# A nanobody against a bacterial ubiquitin-like domain

The starting design is a 112-residue nanobody that lies against its target, a bacterial ubiquitin-like domain-containing protein, using its framework as well as its three complementarity-determining regions (CDRs). Every structure here is a model, and each gain, loss or tie in binding is calculated, not measured.

Target sequence: MENDNGKEKADKDDNKIELEFVTTGGDLTDTFPENQPLHALKRQVMQRLGLDPSQADQFTVLRDGVELDESKKLSELGLTAGTVLFIERREVVKV

Starting nanobody: EVQLVESGGGLVQAGGSLRLSCVASGITISSNFMAWYRQPPGNERDWVATIYKGLTDYADSVKGRFTVSRDNAKNTLYLQMNSLEPEDTATYYCWDPDSQIWGQGTLVTVSS

Structure prediction before any mutation:
């Protein structure tokens, strides 16, 4: 195990949180900076999973089936490490 | 190997302007989600702006004053900062979410 050793956690280092995103394009578990709004992270995750980030307004982010306020920073949403979030299309009857 | 190198920081008076640059290697910024963050002295790093192709997004505190752009031929990301205020004082970082690589940062100090 000769991989990274980025363990220097100074007070100016970004707080990061491990989250799992579940989408129809796949699942992604990673650590993310907490001081970003959820809507920005939604677009990033969509792009990484092969979804089109320009369509992000058509998708919502859910925790336990409840839509989160995407204008909030991750640090303001009461998330804990390992929280599972779903990214799902808002309009289930869209064809 | 991904590398990001920020530059363009300095001391500027309130109301002034600066343009920051981030030169990338090991990635092609035109195909990546790219972001600017800033870390005020004694505080955590905060999101400032994101660009992906023609899509841009900004923190409310900088909307209308800052513009993110890119020059694909130079593989360089820019942050144009206008109407600077003392609360904009911070070390500014560019960030590549895919590789999770930060640049070294460039310090902007806005004096009143």
């Amino acid at each position: 195990m000769e991989n990274d050793n980025g363990k220097e956690k100074a007070d100016k280092d970004d707080n990061k949180i491990e989250l799992e995103f579940v989408t129809t394009g796949g699942d992604l578990t990673d650590t993310f900076p907490e001081n970003q709004p959820l809507h920005a992270l939604k677009r990033q995750v969509m792009q990484r999973l092969g979804l089109d980030p320009s369509q992000a307004d058509q998708f919502t982010v859910l925790r336990d089936g409840v839509e989160l306020d995407e204008s909030k920073k991750l640090s303001e949403l009461g998330l804990t490490a390992g929280t599972v979030l779903f990214i799902e299309r808002r309009e289930v009857v869209k064809v | 190997e991904v590398q990001l190198v920020e530059s363009g920081g300095g001391l500027v008076q309130a109301g002034g302007s600066l343009r920051l640059s981030c030169v990338a290697s090991g990635i092609t910024i035109s195909s990546n989600f790219m972001a600017w963050y800033r870390q005020p002295p004694g505080n955590e790093r905060d999101w400032v702006a994101t660009i992906y192709k023609g899509l841009t997004d900004y923190a409310d505190s900088v909307k209308g004053r800052f513009t993110v752009s890119r020059d694909n031929a130079k593989n360089t990301l820019y942050l144009q900062m206008n109407s600077l205020e003392p609360e904009d004082t911070a070390t500014y970082y560019c960030w590549d979410p895919d590789s999770q690589i930060w640049g070294q940062g460039t310090l902007v100090t806005v004096s009143s």

Residues are numbered sequentially along each chain, not by an antibody scheme. In the framework, Trp47 forms a backbone-to-backbone hydrogen bond with target Asn35 and rests against target Gln36, Pro37, His39 and Ala40. Nearby, framework Tyr37 covers target Pro33, and Asp46 forms a salt bridge with target Lys73. CDR1 and CDR2 face the target helix bearing Arg43, Gln44 and Gln47 and the loop after it, while CDR3 reaches from that helix to a strand containing target Asp30 and Thr31.

Each mutant is made from, and compared with, the best design so far, called the baseline.

## CDR2 beside the helix and loop

The first mutant changes leucine 55 to phenylalanine, and its predicted affinity is lower. Leu55 rests on target Pro53 and Ser54, whereas the mutant cannot be placed on the target with confidence. Both side chains are hydrophobic, so the difficulty may be the size and rigidity of the ring.

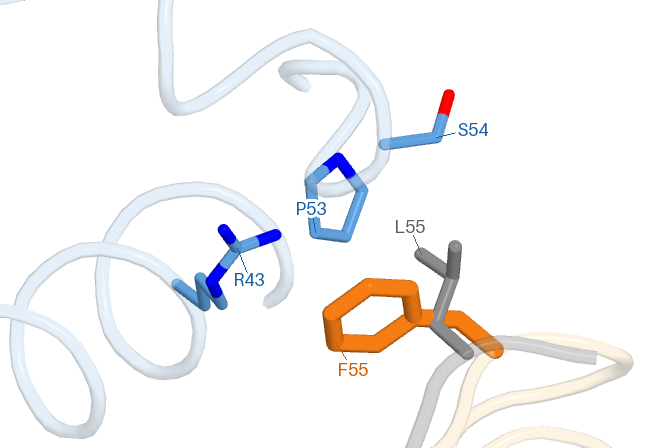
Leucine 55 to phenylalanine near target Arg43, Pro53 and Ser54, with the old side chain gray, the new one orange and target residues blue. These views use one predicted model apiece and draw its polar contacts as dashes; the text follows the consensus of the predictions, so the two can differ.

Changing aspartate 57 to leucine is predicted to diminish binding. The aspartate makes a hydrogen bond to target His39 and a salt bridge with target Arg43. Leucine is similarly branched but can supply neither interaction, which probably explains why no reliable complex emerges.

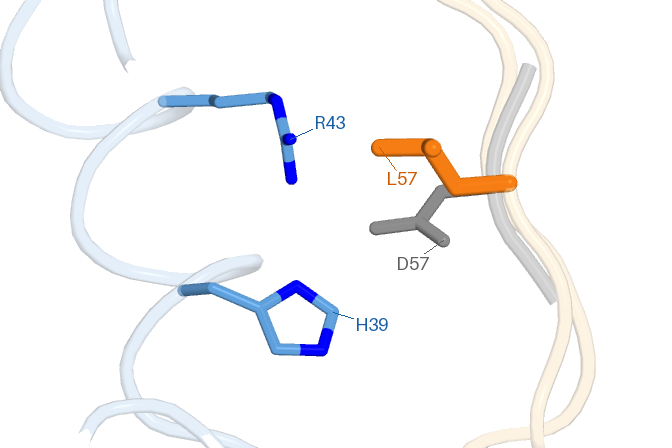
Aspartate 57 to leucine, overlaid on the baseline pose beside target His39 and Arg43.

## CDR3 at the strand

The glutamine 100 to arginine mutant is expected to be a weaker binder. Gln100 forms hydrogen bonds with target Asp30 and the backbone of target Thr31. Arginine could in principle pair with the aspartate, but the model finds no dependable pose. Its longer side chain may overshoot these partners, so an opposite charge is not necessarily enough.

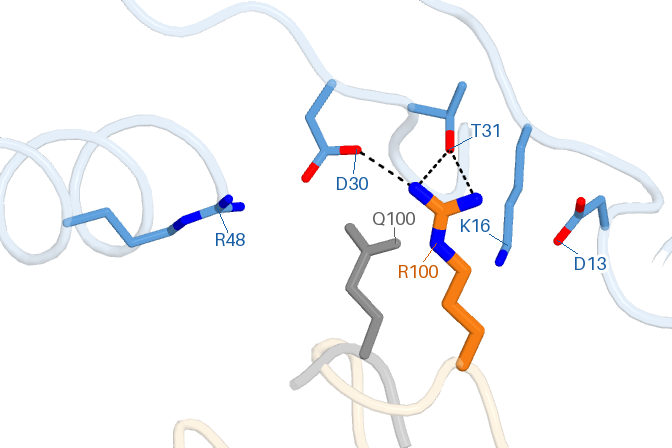
Glutamine 100 to arginine, with target Asp13, Lys16, Asp30, Thr31 and Arg48.

With glutamine 100 changed to asparagine, predicted affinity is lower, and the position of the nanobody becomes uncertain. Asparagine keeps the amide but is shorter by a methylene group, and may fall short of the target strand.

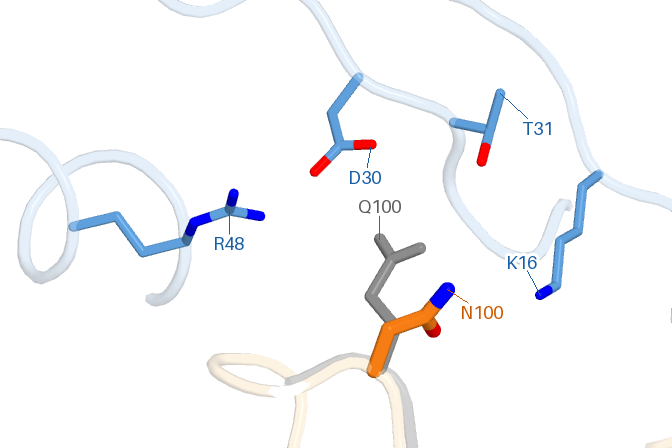
Glutamine 100 to asparagine, superimposed on the baseline pose near target Lys16, Asp30, Thr31 and Arg48.

Substituting glutamine 100 to leucine is predicted to diminish binding. Leucine offers comparable bulk, but its side chain cannot form hydrogen bonds with target Asp30 or Thr31. The lack of a convincing complex suggests that filling this space is insufficient without a polar group.

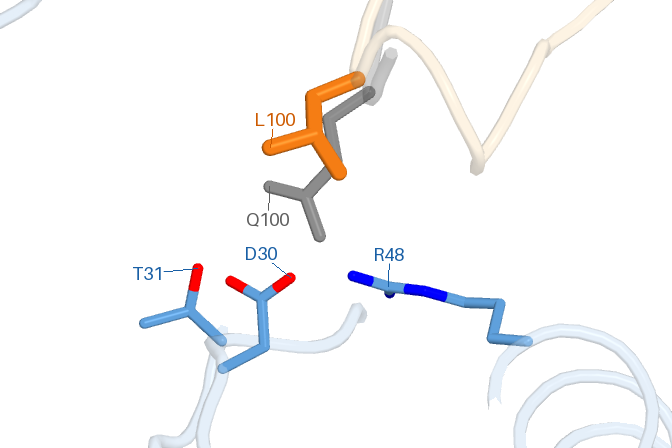
Glutamine 100 to leucine, overlaid on the baseline pose with target Asp30, Thr31 and Arg48.

## CDR2 over the proline loop

The next mutant combines tyrosine 52 to tryptophan with leucine 55 to glutamate, and predicted affinity is essentially unchanged. Tyr52 lies against target Gln47 and Pro53, while Trp52 keeps only the proline contact. Glu55 just grazes target Ser54, giving up the packing of the leucine, and framework Glu44 loses its hydrogen bond to target Asn15.

The contacts do not explain why these losses cost so little. Position 55 evidently need not be hydrophobic, at least alongside Trp52. With no gain, the starting design remains the baseline.

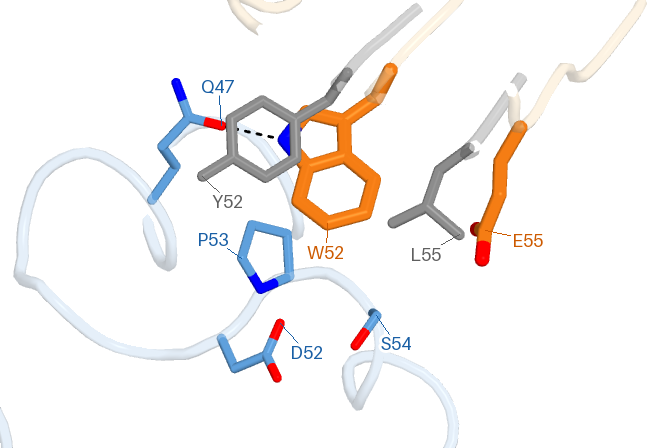
Tyrosine 52 to tryptophan and leucine 55 to glutamate, with target Gln47, Asp52, Pro53 and Ser54.

## CDR3 between strand and helix

For aspartate 98 to tryptophan, predicted affinity is lower. Asp98 only brushes target Gln47 and Arg48, yet replacing it leaves the binding mode unresolved. The substitution removes a negative charge near an arginine and adds a large ring, and either could be responsible.

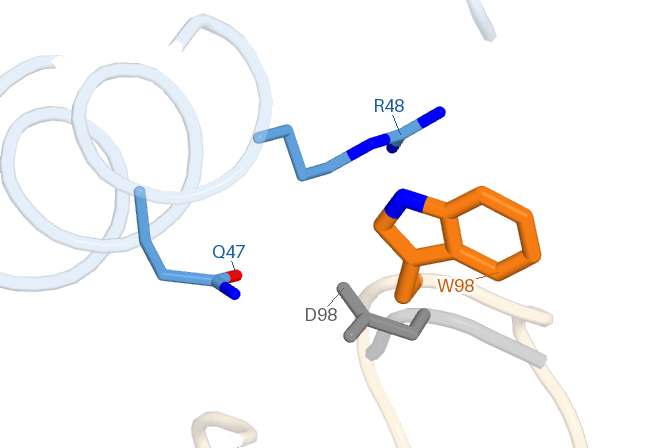
Aspartate 98 to tryptophan beside target Gln47 and Arg48.

Changing tryptophan 95 to serine gives what is expected to be a weaker binder. The indole of Trp95 lies against target Pro33, a commonly favorable pairing of an aromatic face with a proline ring. Serine is probably too small to replace that surface, and the mutant has no well-defined pose.

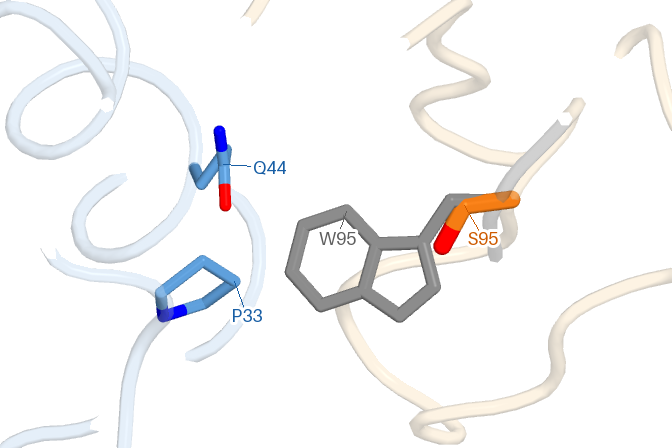
Tryptophan 95 to serine, placed on the baseline pose near target Pro33 and Gln44.

Glutamine 100 to threonine is predicted to diminish binding, with no trustworthy model of the complex. Threonine has a hydroxyl, but holds it close to the backbone. As with asparagine, the likely problem is a polar group too far from target Asp30 and Thr31.

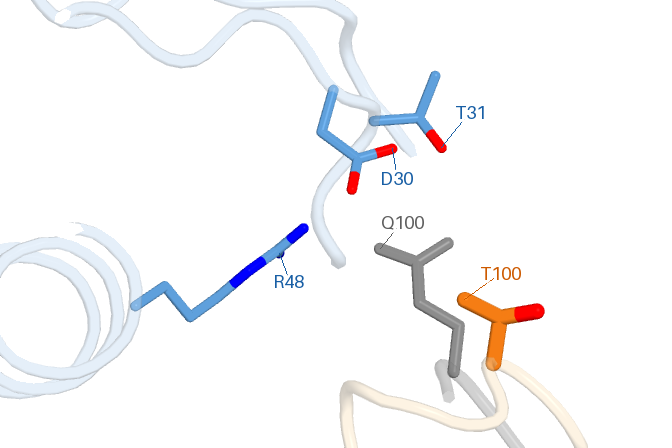
Glutamine 100 to threonine, overlaid on the baseline pose near target Asp30, Thr31 and Arg48.

When proline 97 is changed to aspartate, predicted affinity is lower. Pro97 sits against target Gln44, and its ring also restricts the CDR3 backbone. Aspartate removes that restraint and puts a charge at a packing site, either of which might account for the uncertain pose.

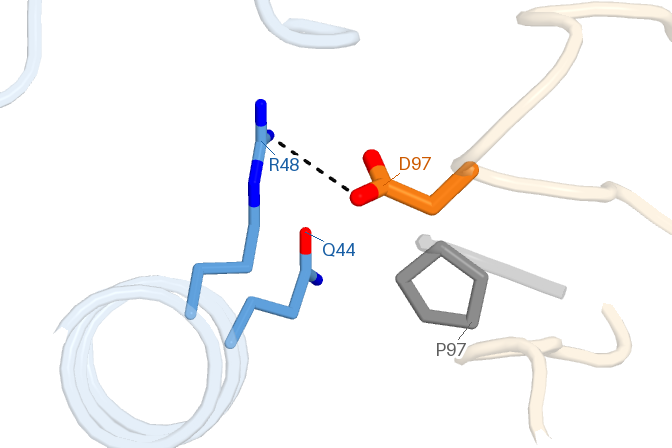
Proline 97 to aspartate, with target Gln44 and Arg48.

## CDR1 and CDR2 along the helix

Changing aspartate 57 to glutamate is predicted to boost binding. Glu57 keeps the hydrogen bond to target His39 and the salt bridge with target Arg43, and also lies against those residues and target Ala40. Elsewhere, Gln100 gains a hydrogen bond to target Lys16, while framework Glu44 trades its hydrogen bond to target Asn15 for packing.

Together with the leucine result, this suggests that position 57 needs a carboxylate and that a longer side chain presents it more comfortably. The Glu57 mutant becomes the baseline.

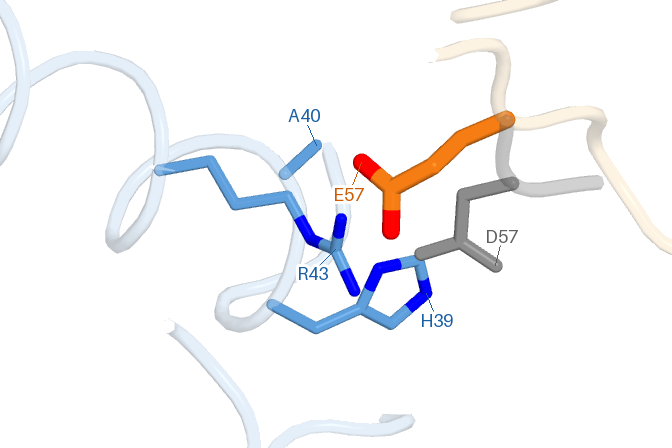
Aspartate 57 to glutamate, facing target His39, Ala40 and Arg43.

With phenylalanine 33 changed to valine, predicted affinity is much higher. In the baseline, Phe33 spreads across target Arg43, Gln44, Gln47 and Pro53. Val33 packs against only Gln47 and Pro53, but its backbone now forms a hydrogen bond with Gln47.

The surrounding contacts shift too. Tyr52 exchanges target Gln47 for Ser54, and Trp95 reaches target Gln44. The hydrogen bonds from the Arg45 backbone to target Asn35 and from Gln100 to target Lys16 disappear. A plausible reading is that the ring crowds the helix and a smaller side chain lets the nanobody settle against it. Val33 joins Glu57 in the baseline.

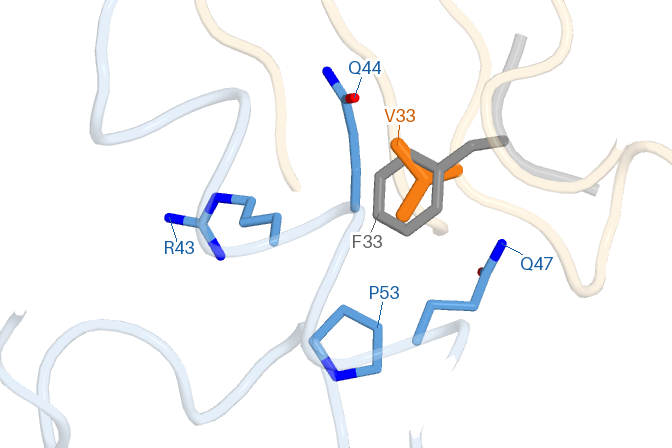
Phenylalanine 33 to valine, with target Arg43, Gln44, Gln47 and Pro53.

## The helix face and the CDR3 edge together

A mutant pairing valine 33 to tryptophan with glutamine 100 to histidine is expected to be a far weaker binder. It yields no reliable pose in which to look for the contacts of Val33 with the helix or Gln100 with the strand. Renewed crowding at position 33 would fit the comparison of phenylalanine with valine, but this mutant alone cannot separate the substitutions.

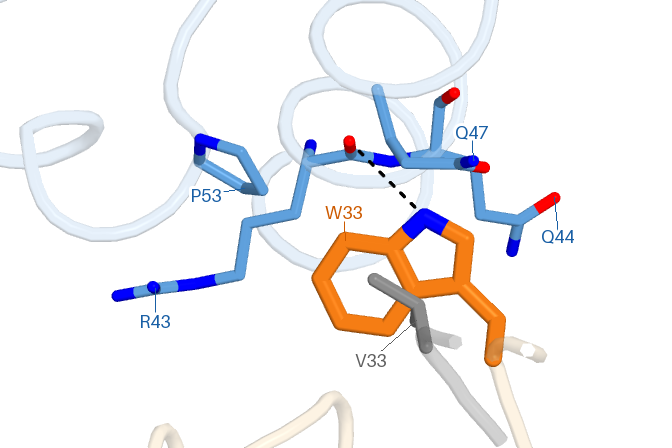
Valine 33 to tryptophan, from the double mutant, near target Arg43, Gln44, Gln47 and Pro53.

Combining tyrosine 52 to leucine with glutamine 100 to histidine is predicted to boost binding. Whereas Tyr52 rests on target Pro53 and Ser54, Leu52 contacts Arg43 and Gln47 on the helix as well as Pro53. His100 keeps a hydrogen bond to target Asp30 and packs against Asp30 and Thr31, though the bond to the Thr31 backbone is gone.

Val33 takes over from Trp95 in touching target Gln44, while losing its contact with target Pro53 and its backbone bond to target Gln47. The Arg45 backbone bond to target Asn35 returns.

Neither substitution is tested alone, so the gain belongs to the pair, and both enter the baseline. Because histidine is accommodated here, Trp33 is the likelier cause of the previous loss.

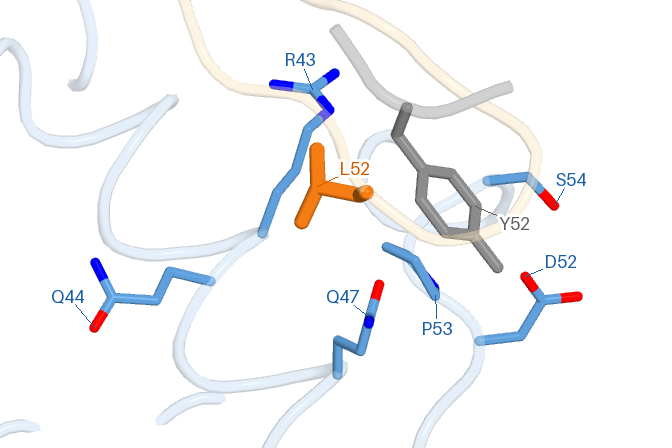
Tyrosine 52 to leucine, from the double mutant, with target Arg43, Gln44, Gln47, Pro53 and Ser54.

For glutamate 57 to tryptophan together with histidine 100 to serine, predicted affinity is much lower, and the pose is in doubt. Tryptophan cannot reproduce the salt bridge of Glu57 with target Arg43, and serine probably lacks the reach of His100 toward target Asp30. Both ideas agree with earlier mutants, although the share of each is unknown.

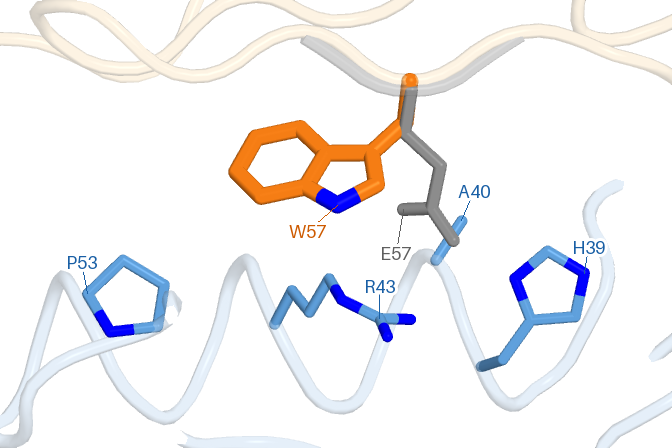
Glutamate 57 to tryptophan, from the double mutant, overlaid on the baseline pose near target His39, Ala40, Arg43 and Pro53.

Changing leucine 52 to aspartate and aspartate 98 to glutamine is predicted to diminish binding greatly, leaving no credible complex. The first substitution puts a short, charged side chain where leucine packs against target Arg43, Gln47 and Pro53. The second removes the charge behind a salt bridge that Asp98 makes with target Arg48 in this baseline. Either or both may cause the loss.

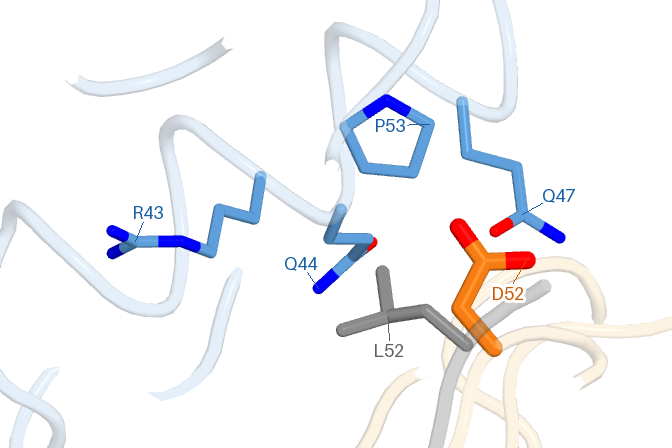
Leucine 52 to aspartate, from the double mutant, superimposed on the baseline pose with target Arg43, Gln44, Gln47 and Pro53.

## What the target asks of a binder

The best design carries Val33, Leu52, Glu57 and His100. Its interface is modelled with confidence, and it is expected to be a much stronger binder than the starting nanobody.

Final nanobody: EVQLVESGGGLVQAGGSLRLSCVASGITISSNVMAWYRQPPGNERDWVATILKGLTEYADSVKGRFTVSRDNAKNTLYLQMNSLEPEDTATYYCWDPDSHIWGQGTLVTVSS

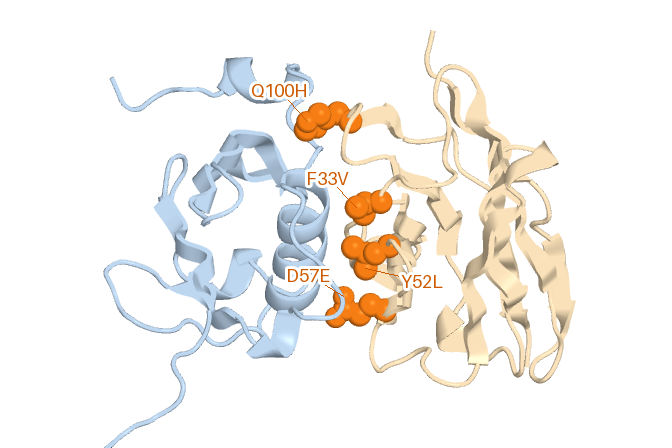
The final complex, with the target pale blue, the nanobody pale orange and the side chains that differ from the start as orange spheres.

Against the target helix, the predictions favor compact aliphatic side chains. Valine at binder position 33 gives the largest gain traceable to a single substitution, and leucine suits position 52 when paired with His100. Pro97 packs on target Gln44, and the backbones of binder Ser31 and Lys53 form hydrogen bonds with target Gln47.

The models also favor acidic residues opposite the arginines of the helix: glutamate at 57 for target Arg43 and His39, and aspartate at 98 for target Arg48. At position 100, glutamine or histidine appears to have the right reach and polarity for target Asp30.

Target Pro33 is covered by the aromatic rings of binder Tyr37, Trp95 and Trp102, of which only Trp95 is tested. Framework residues 44 to 47 also stay unaltered, holding the target's Asn35 loop and Lys73.

The predictions argue against large rings at binder positions 33 and 98, phenylalanine at 55, loss of the acid at 57, serine at 95 and aspartate at 97. At position 100, they disfavor short side chains, nonpolar leucine and long, charged arginine.